Residue replacements in a minibinder against a ribosomal L7Ae family protein

The target was the ribosomal protein L7Ae/L30e/S12e/Gadd45 domain-containing protein from Patellogastropoda.

Target sequence: MTLEEVCECNAMDANEKKFVNIGRVTAEIVWQSLEKGRLWCGGYELANLIKSTDNLMFCLLPEVPDSNVTASIEHTLIQAICWENNIRILRVNNRESLSKLLCGRHRKKNKNENSQKVSCVLLEYPHGKLSTEESEVYDFYKWIKVTGQSSSRIIQLPV

Starting binder sequence: DQIDERARRLERRLKRLLKDMKLFKREAKNDGGGGDPEEIKKAFKFVEKFANHLNERADRFLEKVEKKGLVDSERIKKIKDAQKELKKLIKQ

The predicted pose of the binder on its target:
Amino acid sequence: MTLEEVCECNAMDANEKKFVNIGRVTAEIVWQSLEKGRLWCGGYELANLIKSTDNLMFCLLPEVPDSNVTASIEHTLIQAICWENNIRILRVNNRESLSKLLCGRHRKKNKNENSQKVSCVLLEYPHGKLSTEESEVYDFYKWIKVTGQSSSRIIQLPV
Amino acid sequence: DQIDERARRLERRLKRLLKDMKLFKREAKNDGGGGDPEEIKKAFKFVEKFANHLNERADRFLEKVEKKGLVDSERIKKIKDAQKELKKLIKQ
């Protein structure tokens, strides 16, 4: 182990503490985006949107069990589209938590709960400057990208 | 070589998508009763739309690189073969 390797580990520890609440901050940007009409859901919608806009900032991609073959294929294809179109992927814990997040703040109890199970959530850039929370999530994304954690770091949503 | 790496990545993505589409069709046909039929239908439409998107991107890439000789002709053939097979699966 070299001195350079030791220094890199120390930097990661400092950022680990900085982002301890990333799940709550991520939930906040979802609510902000939903309230402002900048939120879209689903892989089918993603495939449509990339033909008409370059304005997608994040894709929240929930983990799915390997035993669900069709969901796993969908998950893989959403990742591929995002990489091809330079859309930043933020991995989140599961589809249920993401769906509950969309329901819990701005919707009355509704009969179509199953229609809100989503394969991903797409967040557009705001018209102006990023909110404090959007900036924090963006900093988190940069941190996991630089440290090689993009495939292993999963955000735990607060639901 | 960035262009050659892009060609290799495109070939890998096309081949992976072929494998995934074949598996998806088999799973949806054999035991589709295990999943929600509407969710399977939506997922299949997404897979099909992505396949069309990837083919279009491949066409644009090949137009740029083939005439300039920037990518090995055997790799170009592999990409085109994968596209043809993918288009065949989409039409099924």
């Amino acid at each position: 182990m070299t001195l350079e390797e030791v220094c890199e580990c120390n930097a990661m520890d400092a950022n680990e503490k900085k982002f301890v609440n990333i799940g709550r901050v991520t939930a906040e940007i979802v609510w902000q985006s939903l309230e402002k009409g900048r939120l879209w859901c689903g892989g089918y919608e993603l495939a449509n949107l990339i033909k008409s806009t370059d304005n997608l900032m994040f894709c929240l991609l929930p983990e799915v069990p390997d035993s669900n073959v069709t969901a796993s294929i969908e998950h893989t294809l959403i990742q591929a589209i995002c990489w091809e179109n330079n859309i930043r992927i933020l991995r989140v814990n599961n589809r249920e938590s993401l769906s509950k997040l969309l329901c819990g703040r701005h919707r009355k109890k509704n009969k179509n709960e199953n229609s809100q199970k989503v394969s991903c959530v797409l967040l557009e850039y705001p018209h102006g400057k990023l909110s404090t929370e959007e900036s924090e999530v963006y900093d988190f994304y940069k941190w996991i990208k630089v440290t090689g954690q993009s495939s292993s770091r999963i955000i735990q949503l607060p639901v | 070589d960035q262009i050659d790496e892009r060609a290799r990545r495109l070939e890998r993505r096309l081949k992976r998508l072929l494998k995934d589409m074949k598996l998806f069709k088999r799973e949806a046909k054999n035991d589709g009763g295990g999943g929600d039929p509407e969710e399977i239908k939506k997922a299949f439409k997404f897979v099909e739309k992505f396949a069309n998107h990837l083919n279009e991107r491949a066409d644009r890439f090949l137009e740029k690189v083939e005439k300039k000789g920037l990518v090995d002709s055997e790799r170009i053939k592999k990409i085109k073969d994968a596209q043809k097979e993918l288009k065949k699966l989409i039409k099924q």

All structures were predicted, and each effect came from comparing computed interfaces rather than from measurement.

1. According to the structural model, changing binder Leu17 to Arg, Phe46 to Lys and His53 to Leu decreased binding relative to the baseline (the best design so far, here the starting sequence). A hydrophobic side chain became a cation in both helix 1 (position 17) and helix 2 (position 46). Neither design was placed reliably on the target, so contacts could not explain the result. The replacements were discarded.

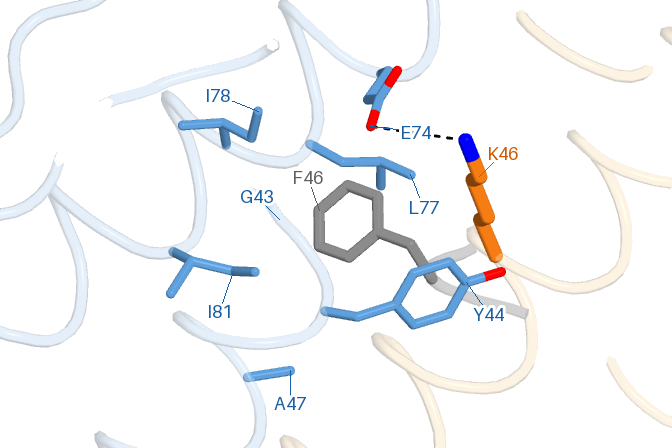
Binder Phe46 to Lys (old side chain gray, new orange), with target residues in blue, including Tyr44, Glu74 and Leu77. These views use one predicted model apiece and draw its polar contacts as dashes; only those that persist from model to model count as bonds in the text.

2. Changing binder Phe46 to Arg and Val47 to Tyr was predicted to reduce affinity compared with the baseline. Adjacent nonpolar residues of helix 2 gave way to a cation and a bulky phenol. The binding mode remained uncertain, and neither was kept.

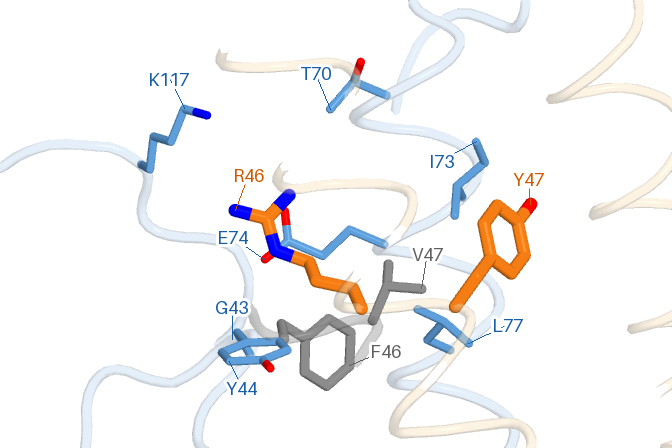
Binder Phe46 to Arg and Val47 to Tyr, with target Tyr44, Ile73, Glu74 and Leu77.

3. The computed annotation for binder Glu27 to Val and Phe46 to Val was affinity-reducing. Helix 1 lost a charge and helix 2 an aromatic ring. Valine generally suits helices poorly, but no dependable complex was available to suggest a cause. The baseline stood.

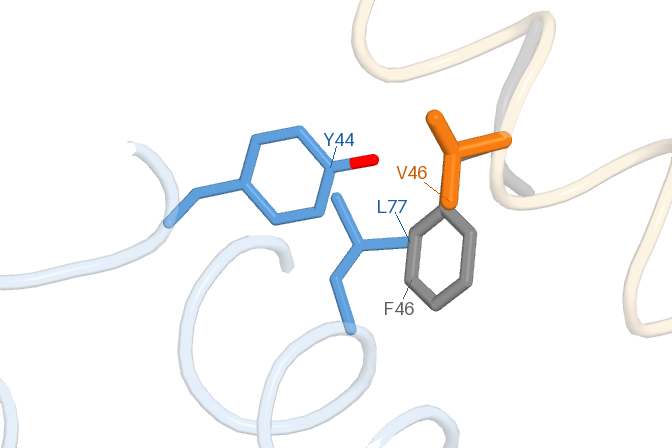
Binder Phe46 to Val, with target Tyr44 and Leu77 and the old binder superposed on the new pose.

4. With binder Arg16 to Phe and Lys49 to Glu, modelled engagement with the target likely faded. Each helix lost a basic residue, but their partners on the target, if any, could not be assigned. The pair was dropped.

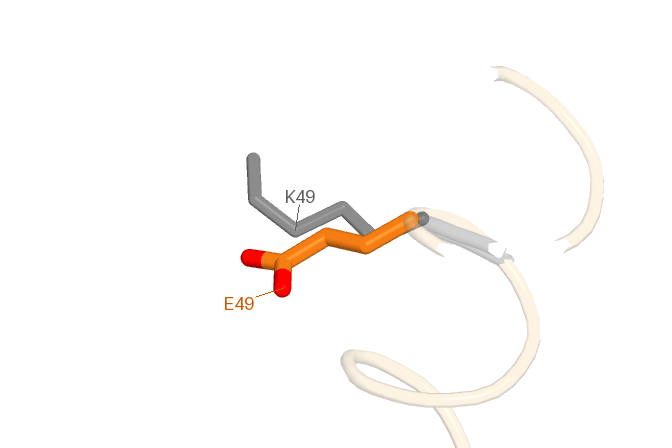
Binder Lys49 to Glu, with the old binder superposed on the new pose and no target residue near enough to draw.

5. Following binder Leu17 to Lys and His53 to Asp, the target was expected to be bound worse than by the baseline. This step added a positive charge to helix 1 and a negative one to helix 2 without yielding a trustworthy pose, and it was not retained.

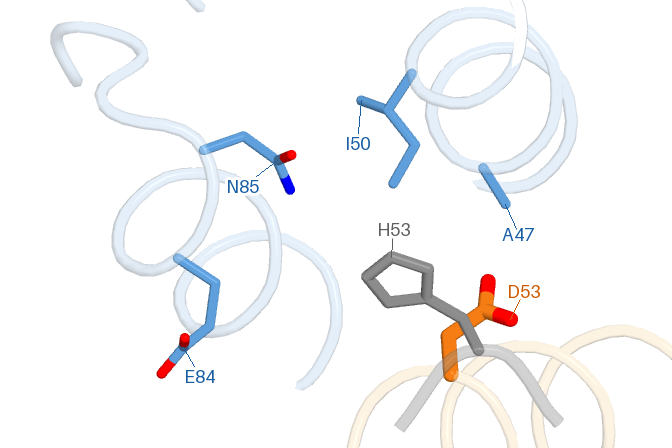
Binder His53 to Asp, with target Ala47, Ile50, Glu84 and Asn85.

6. In the structural model, binder Asp20 to Gly and Phe46 to Tyr decreased binding. Glycine may have loosened helix 1, while tyrosine added a hydroxyl to the ring on helix 2. The interface was too uncertain to interpret, and the baseline was unchanged.

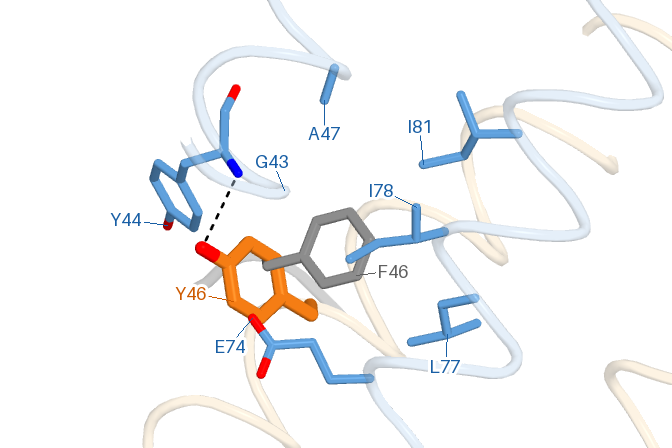
Binder Phe46 to Tyr, with target Gly43, Tyr44, Glu74 and Leu77.

7. Changing binder Glu39 to Thr and Lys45 to Met was predicted to reduce affinity. Removing these opposite charges from helix 2 left the binder's placement unresolved, and both replacements were set aside.

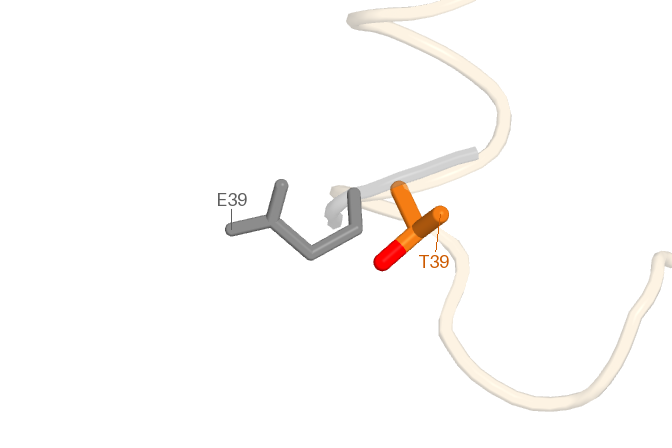
Binder Glu39 to Thr, with the old binder overlaid on the new pose and no target residue within drawing range.

8. Binder Arg16 to Thr, Glu56 to Lys and Arg57 to Leu were together annotated as affinity-reducing in the prediction. Each helix lost an arginine, and the charge at position 56 was reversed. No reliable contacts accounted for the decline, and the baseline stood.

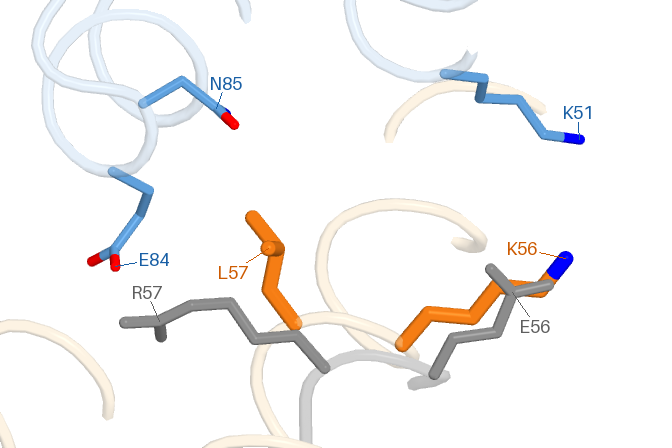
Binder Arg57 to Leu and Glu56 to Lys, with target Lys51, Glu84 and Asn85.

9. With binder Arg13 to Tyr and Asp20 to Gln, modelled engagement likely intensified, and by a large margin. Helix 1 now lay in a well-defined position along a target helix. Binder Tyr13 rested against target Gln79 and Ala80 and hydrogen-bonded to Gln79. Two turns along, binder Gln20 contacted target Ile73 and hydrogen-bonded to target Thr76 and the Ser72 backbone. An aromatic ring and a neutral amide plausibly suited this uncharged stretch better than the original charged residues, although their contributions were not separated. This variant became the baseline.

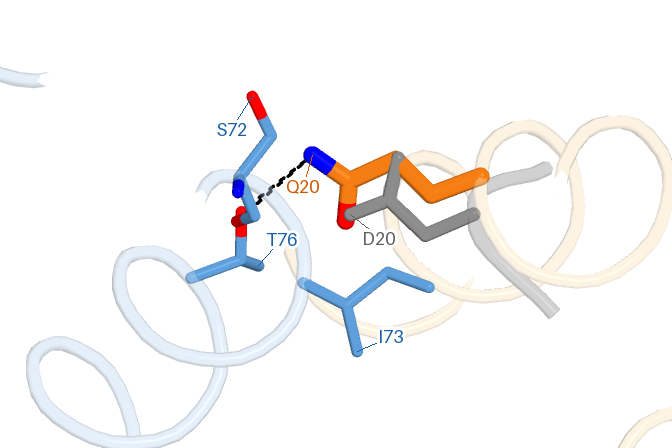
Binder Asp20 to Gln, with target Ser72, Ile73 and Thr76 and the old binder superposed on the new pose.

10. Following binder Arg6 to Lys, Arg16 to Lys and Phe24 to Met, all in helix 1, predicted binding was worse than for the baseline. Arg6 had formed a salt bridge with target Glu84, whereas Lys6 lay against target Trp83. Position 16 still met target Thr76, and position 24 still met target Val69 and Ile73, though flexible methionine may have covered them less well than a ring. Elsewhere, binder Tyr13 lost its hydrogen bond, and binder Lys49 and His53 lost packing against target Ala47 and Ile81, respectively. None of the replacements was kept.

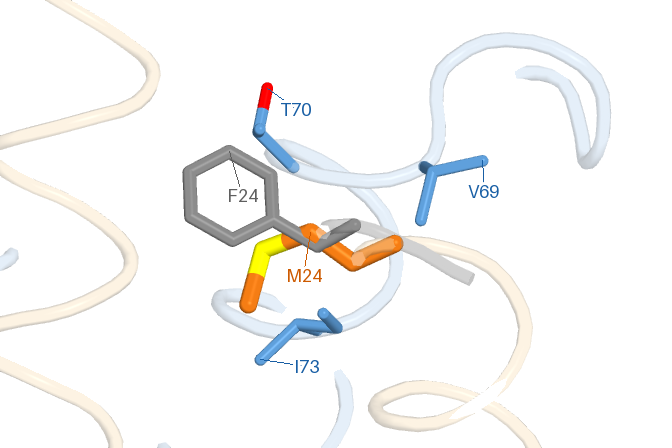
Binder Phe24 to Met, with target Val69, Thr70 and Ile73.

11. According to the model, binder Arg6 to Asp, Gln20 to Val and Phe46 to Leu greatly decreased binding, and the pose became uncertain again. Aspartate could not reproduce the salt bridge to target Glu84, nor valine the side-chain hydrogen bonds to target Ser72 and Thr76. Leucine removed the ring that had lain against target Gly43 and Glu74. Any of these losses could have contributed, and the variant was discarded.

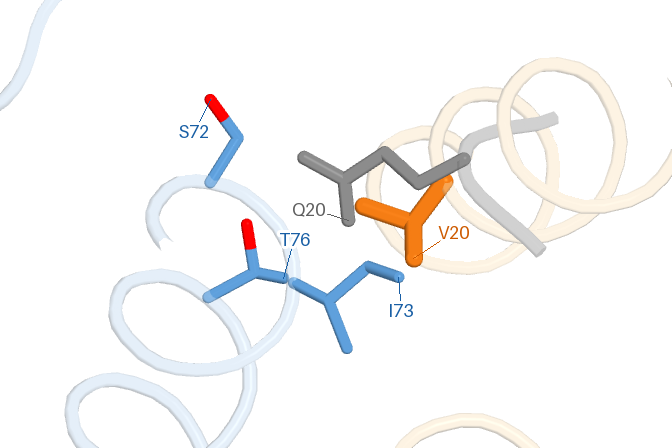
Binder Gln20 to Val, with target Ser72, Ile73 and Thr76.

12. Changing binder Arg9 to Thr and Leu23 to Thr was predicted to enhance affinity over the baseline. These smaller helix 1 residues kept their respective target partners, Trp83 and Val69, and binder Leu10 now also reached Trp83. Hydrogen bonds from binder Tyr13 to target Gln79 and from binder Arg57 to the target Glu84 backbone disappeared. The added packing against the indole may have outweighed those losses. Both replacements were carried forward.

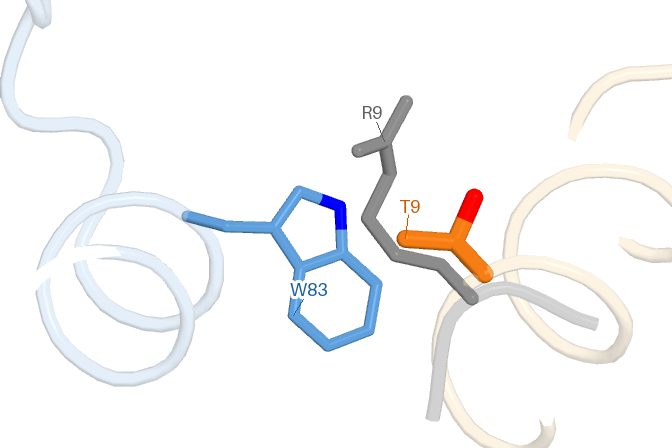
Binder Arg9 to Thr, with target Trp83.

13. The computed annotation for binder Thr9 to Arg, Leu10 to Tyr and His53 to Arg was affinity-enhancing. Positions 9 and 10 stayed against target Trp83, and Tyr10 added a hydrogen bond to target Glu84. On helix 2, His53 had only grazed target Ile50, Ile81 and Asn85, whereas the longer, cationic Arg53 formed a salt bridge with Glu84. Binder Arg6 gave up its own bridge to that residue. Engaging the glutamate from both helices may explain the gain. All three replacements entered the baseline.

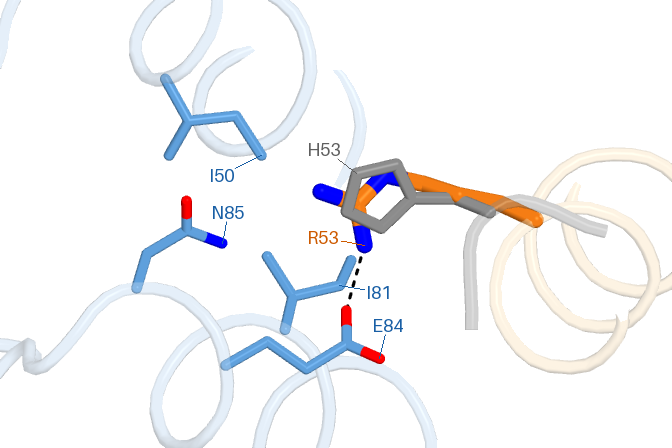
Binder His53 to Arg, with target Ile50, Ile81, Glu84 and Asn85.

14. With binder Met21 to Tyr and Arg53 to His, predicted engagement likely faded. Position 21 in helix 1 made only marginal contact with target Ile73 in either form. His53 settled against target Ile50 in place of the salt bridge to target Glu84, and binder Phe46 lost a backbone hydrogen bond to target Tyr44. Binder Arg6 regained its bridge, and binder Tyr10 and Phe50 added packing, apparently without compensating. This was consistent with a preference for arginine at position 53, although Tyr21 could also have mattered. The baseline was retained.

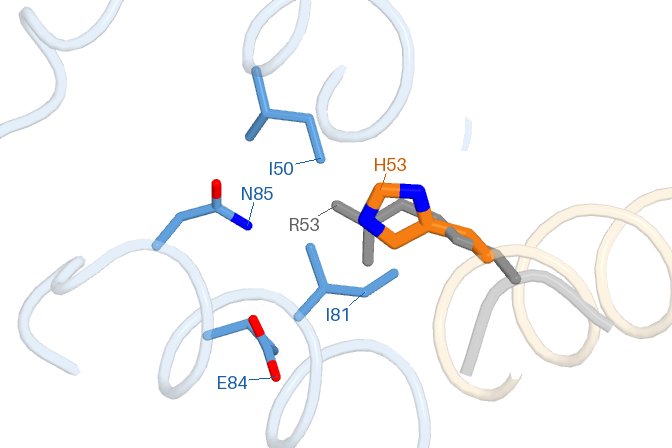
Binder Arg53 to His, with target Ile50, Ile81, Glu84 and Asn85.

15. Following binder Arg6 to Asp, Arg9 to Thr and Lys49 to Ser, the target was expected to be bound less well. Positions 6 and 9 still touched target Trp83. Ser49 removed a positive charge near target Lys51 but made no lasting contact. Binder Leu17 parted from target Thr76, and binder Phe46 lost both its backbone bond to target Tyr44 and its contact with target Leu77. Because Thr9 had been tolerated in step 12, an acid at position 6, near target Trp83 and Glu84, seemed a likelier cause, though it was not isolated. The variant was dropped.

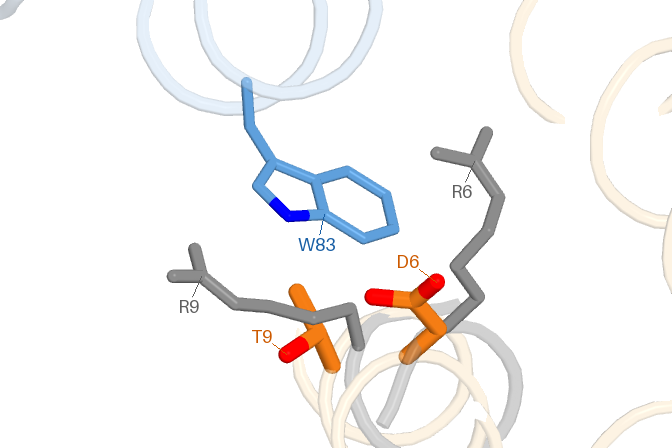
Binder Arg6 to Asp and Arg9 to Thr, with target Trp83.

16. In the structural model, binder Tyr10 to Ile, Gly35 to Glu and Glu66 to Lys sharply decreased binding. Ile10 merely brushed target Glu84, keeping neither tyrosine's hydrogen bond to it nor the packing against target Trp83. Binder Arg6 bridged to Glu84 again, but binder Leu17 left target Thr76 and binder Phe46 lost its backbone bond. Glu35, in the binder's loop, scarcely reached target Asn68 and Thr70, and position 66 in helix 2 had no stable partner before or after. Losing the tyrosine was the most direct explanation, although the loop may also have needed glycine's flexibility. The baseline stood.

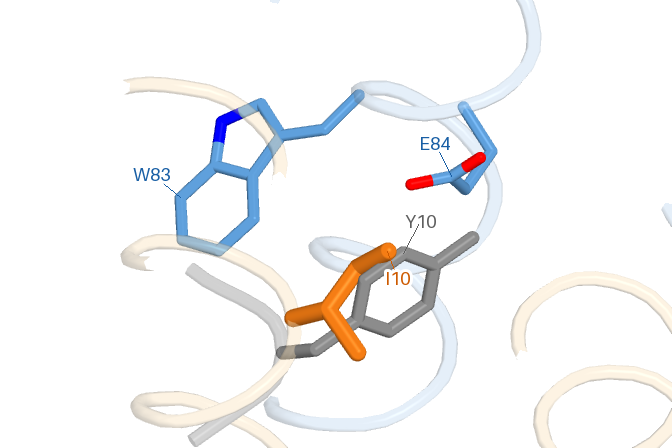
Binder Tyr10 to Ile, with target Trp83 and Glu84.

17. Changing binder Tyr13 to Glu, Leu17 to Ile and Arg53 to Ser was predicted to reduce affinity greatly. Tyr13 had covered target Gln79, Ala80 and Trp83, whereas Glu13 only skimmed target Thr76. Ile17 preserved the contacts with target Thr76 and Leu77, but the short Ser53 offered nothing in place of the salt bridge to target Glu84. Binder Gln20 and Phe46 gained some packing, while binder Phe50 parted from target Tyr44. Removal of the ring and the bridge probably dominated, and the variant was discarded.

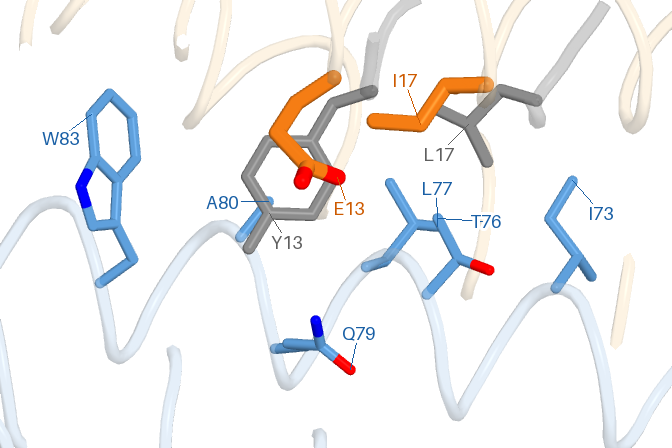
Binder Leu17 to Ile and Tyr13 to Glu, with target Thr76, Leu77, Gln79, Ala80 and Trp83.

The best design overall came from step 13 and was predicted to bind far better than the start, with a confidently modelled interface. Its net replacements were Leu10 to Tyr, Arg13 to Tyr, Asp20 to Gln, Leu23 to Thr and His53 to Arg.

Final binder sequence: DQIDERARRYERYLKRLLKQMKTFKREAKNDGGGGDPEEIKKAFKFVEKFANRLNERADRFLEKVEKKGLVDSERIKKIKDAQKELKKLIKQ

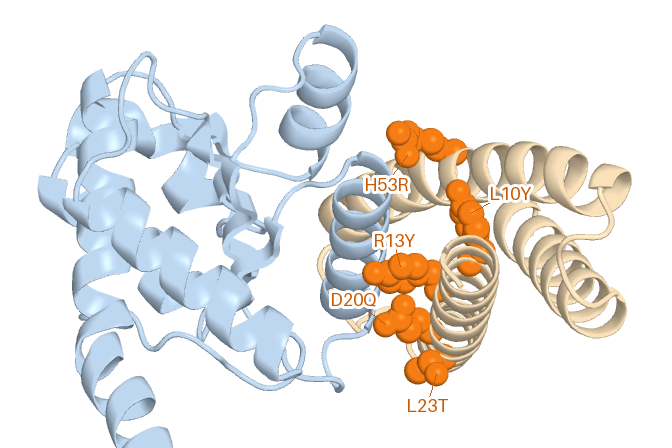
The final complex, with the target pale blue, the binder pale orange and side chains that differ from the start as orange spheres.

The predictions favored two binder helices lying along the target helix that runs from Val69 to Asn85. On binder helix 1, they favored tyrosines at positions 10 and 13 around target Trp83, a nonpolar residue at 17 against target Thr76 and Leu77, and a hydrogen-bonding amide at 20 for target Ser72 and Thr76. Binder Thr23 and Phe24 covered target Val69. On helix 2, the retained Phe46, Val47 and Phe50 covered a largely hydrophobic target surface including Tyr44, Ile73, Leu77 and Ile81, while a long cation at 53 joined Tyr10 in engaging target Glu84.

Every step combined replacements, so these single-position preferences remained inferences. The predictions disfavored variants that removed either tyrosine, Gln20 or Arg53, placed an acid at binder position 6 or a charge at 17, or replaced binder Phe46.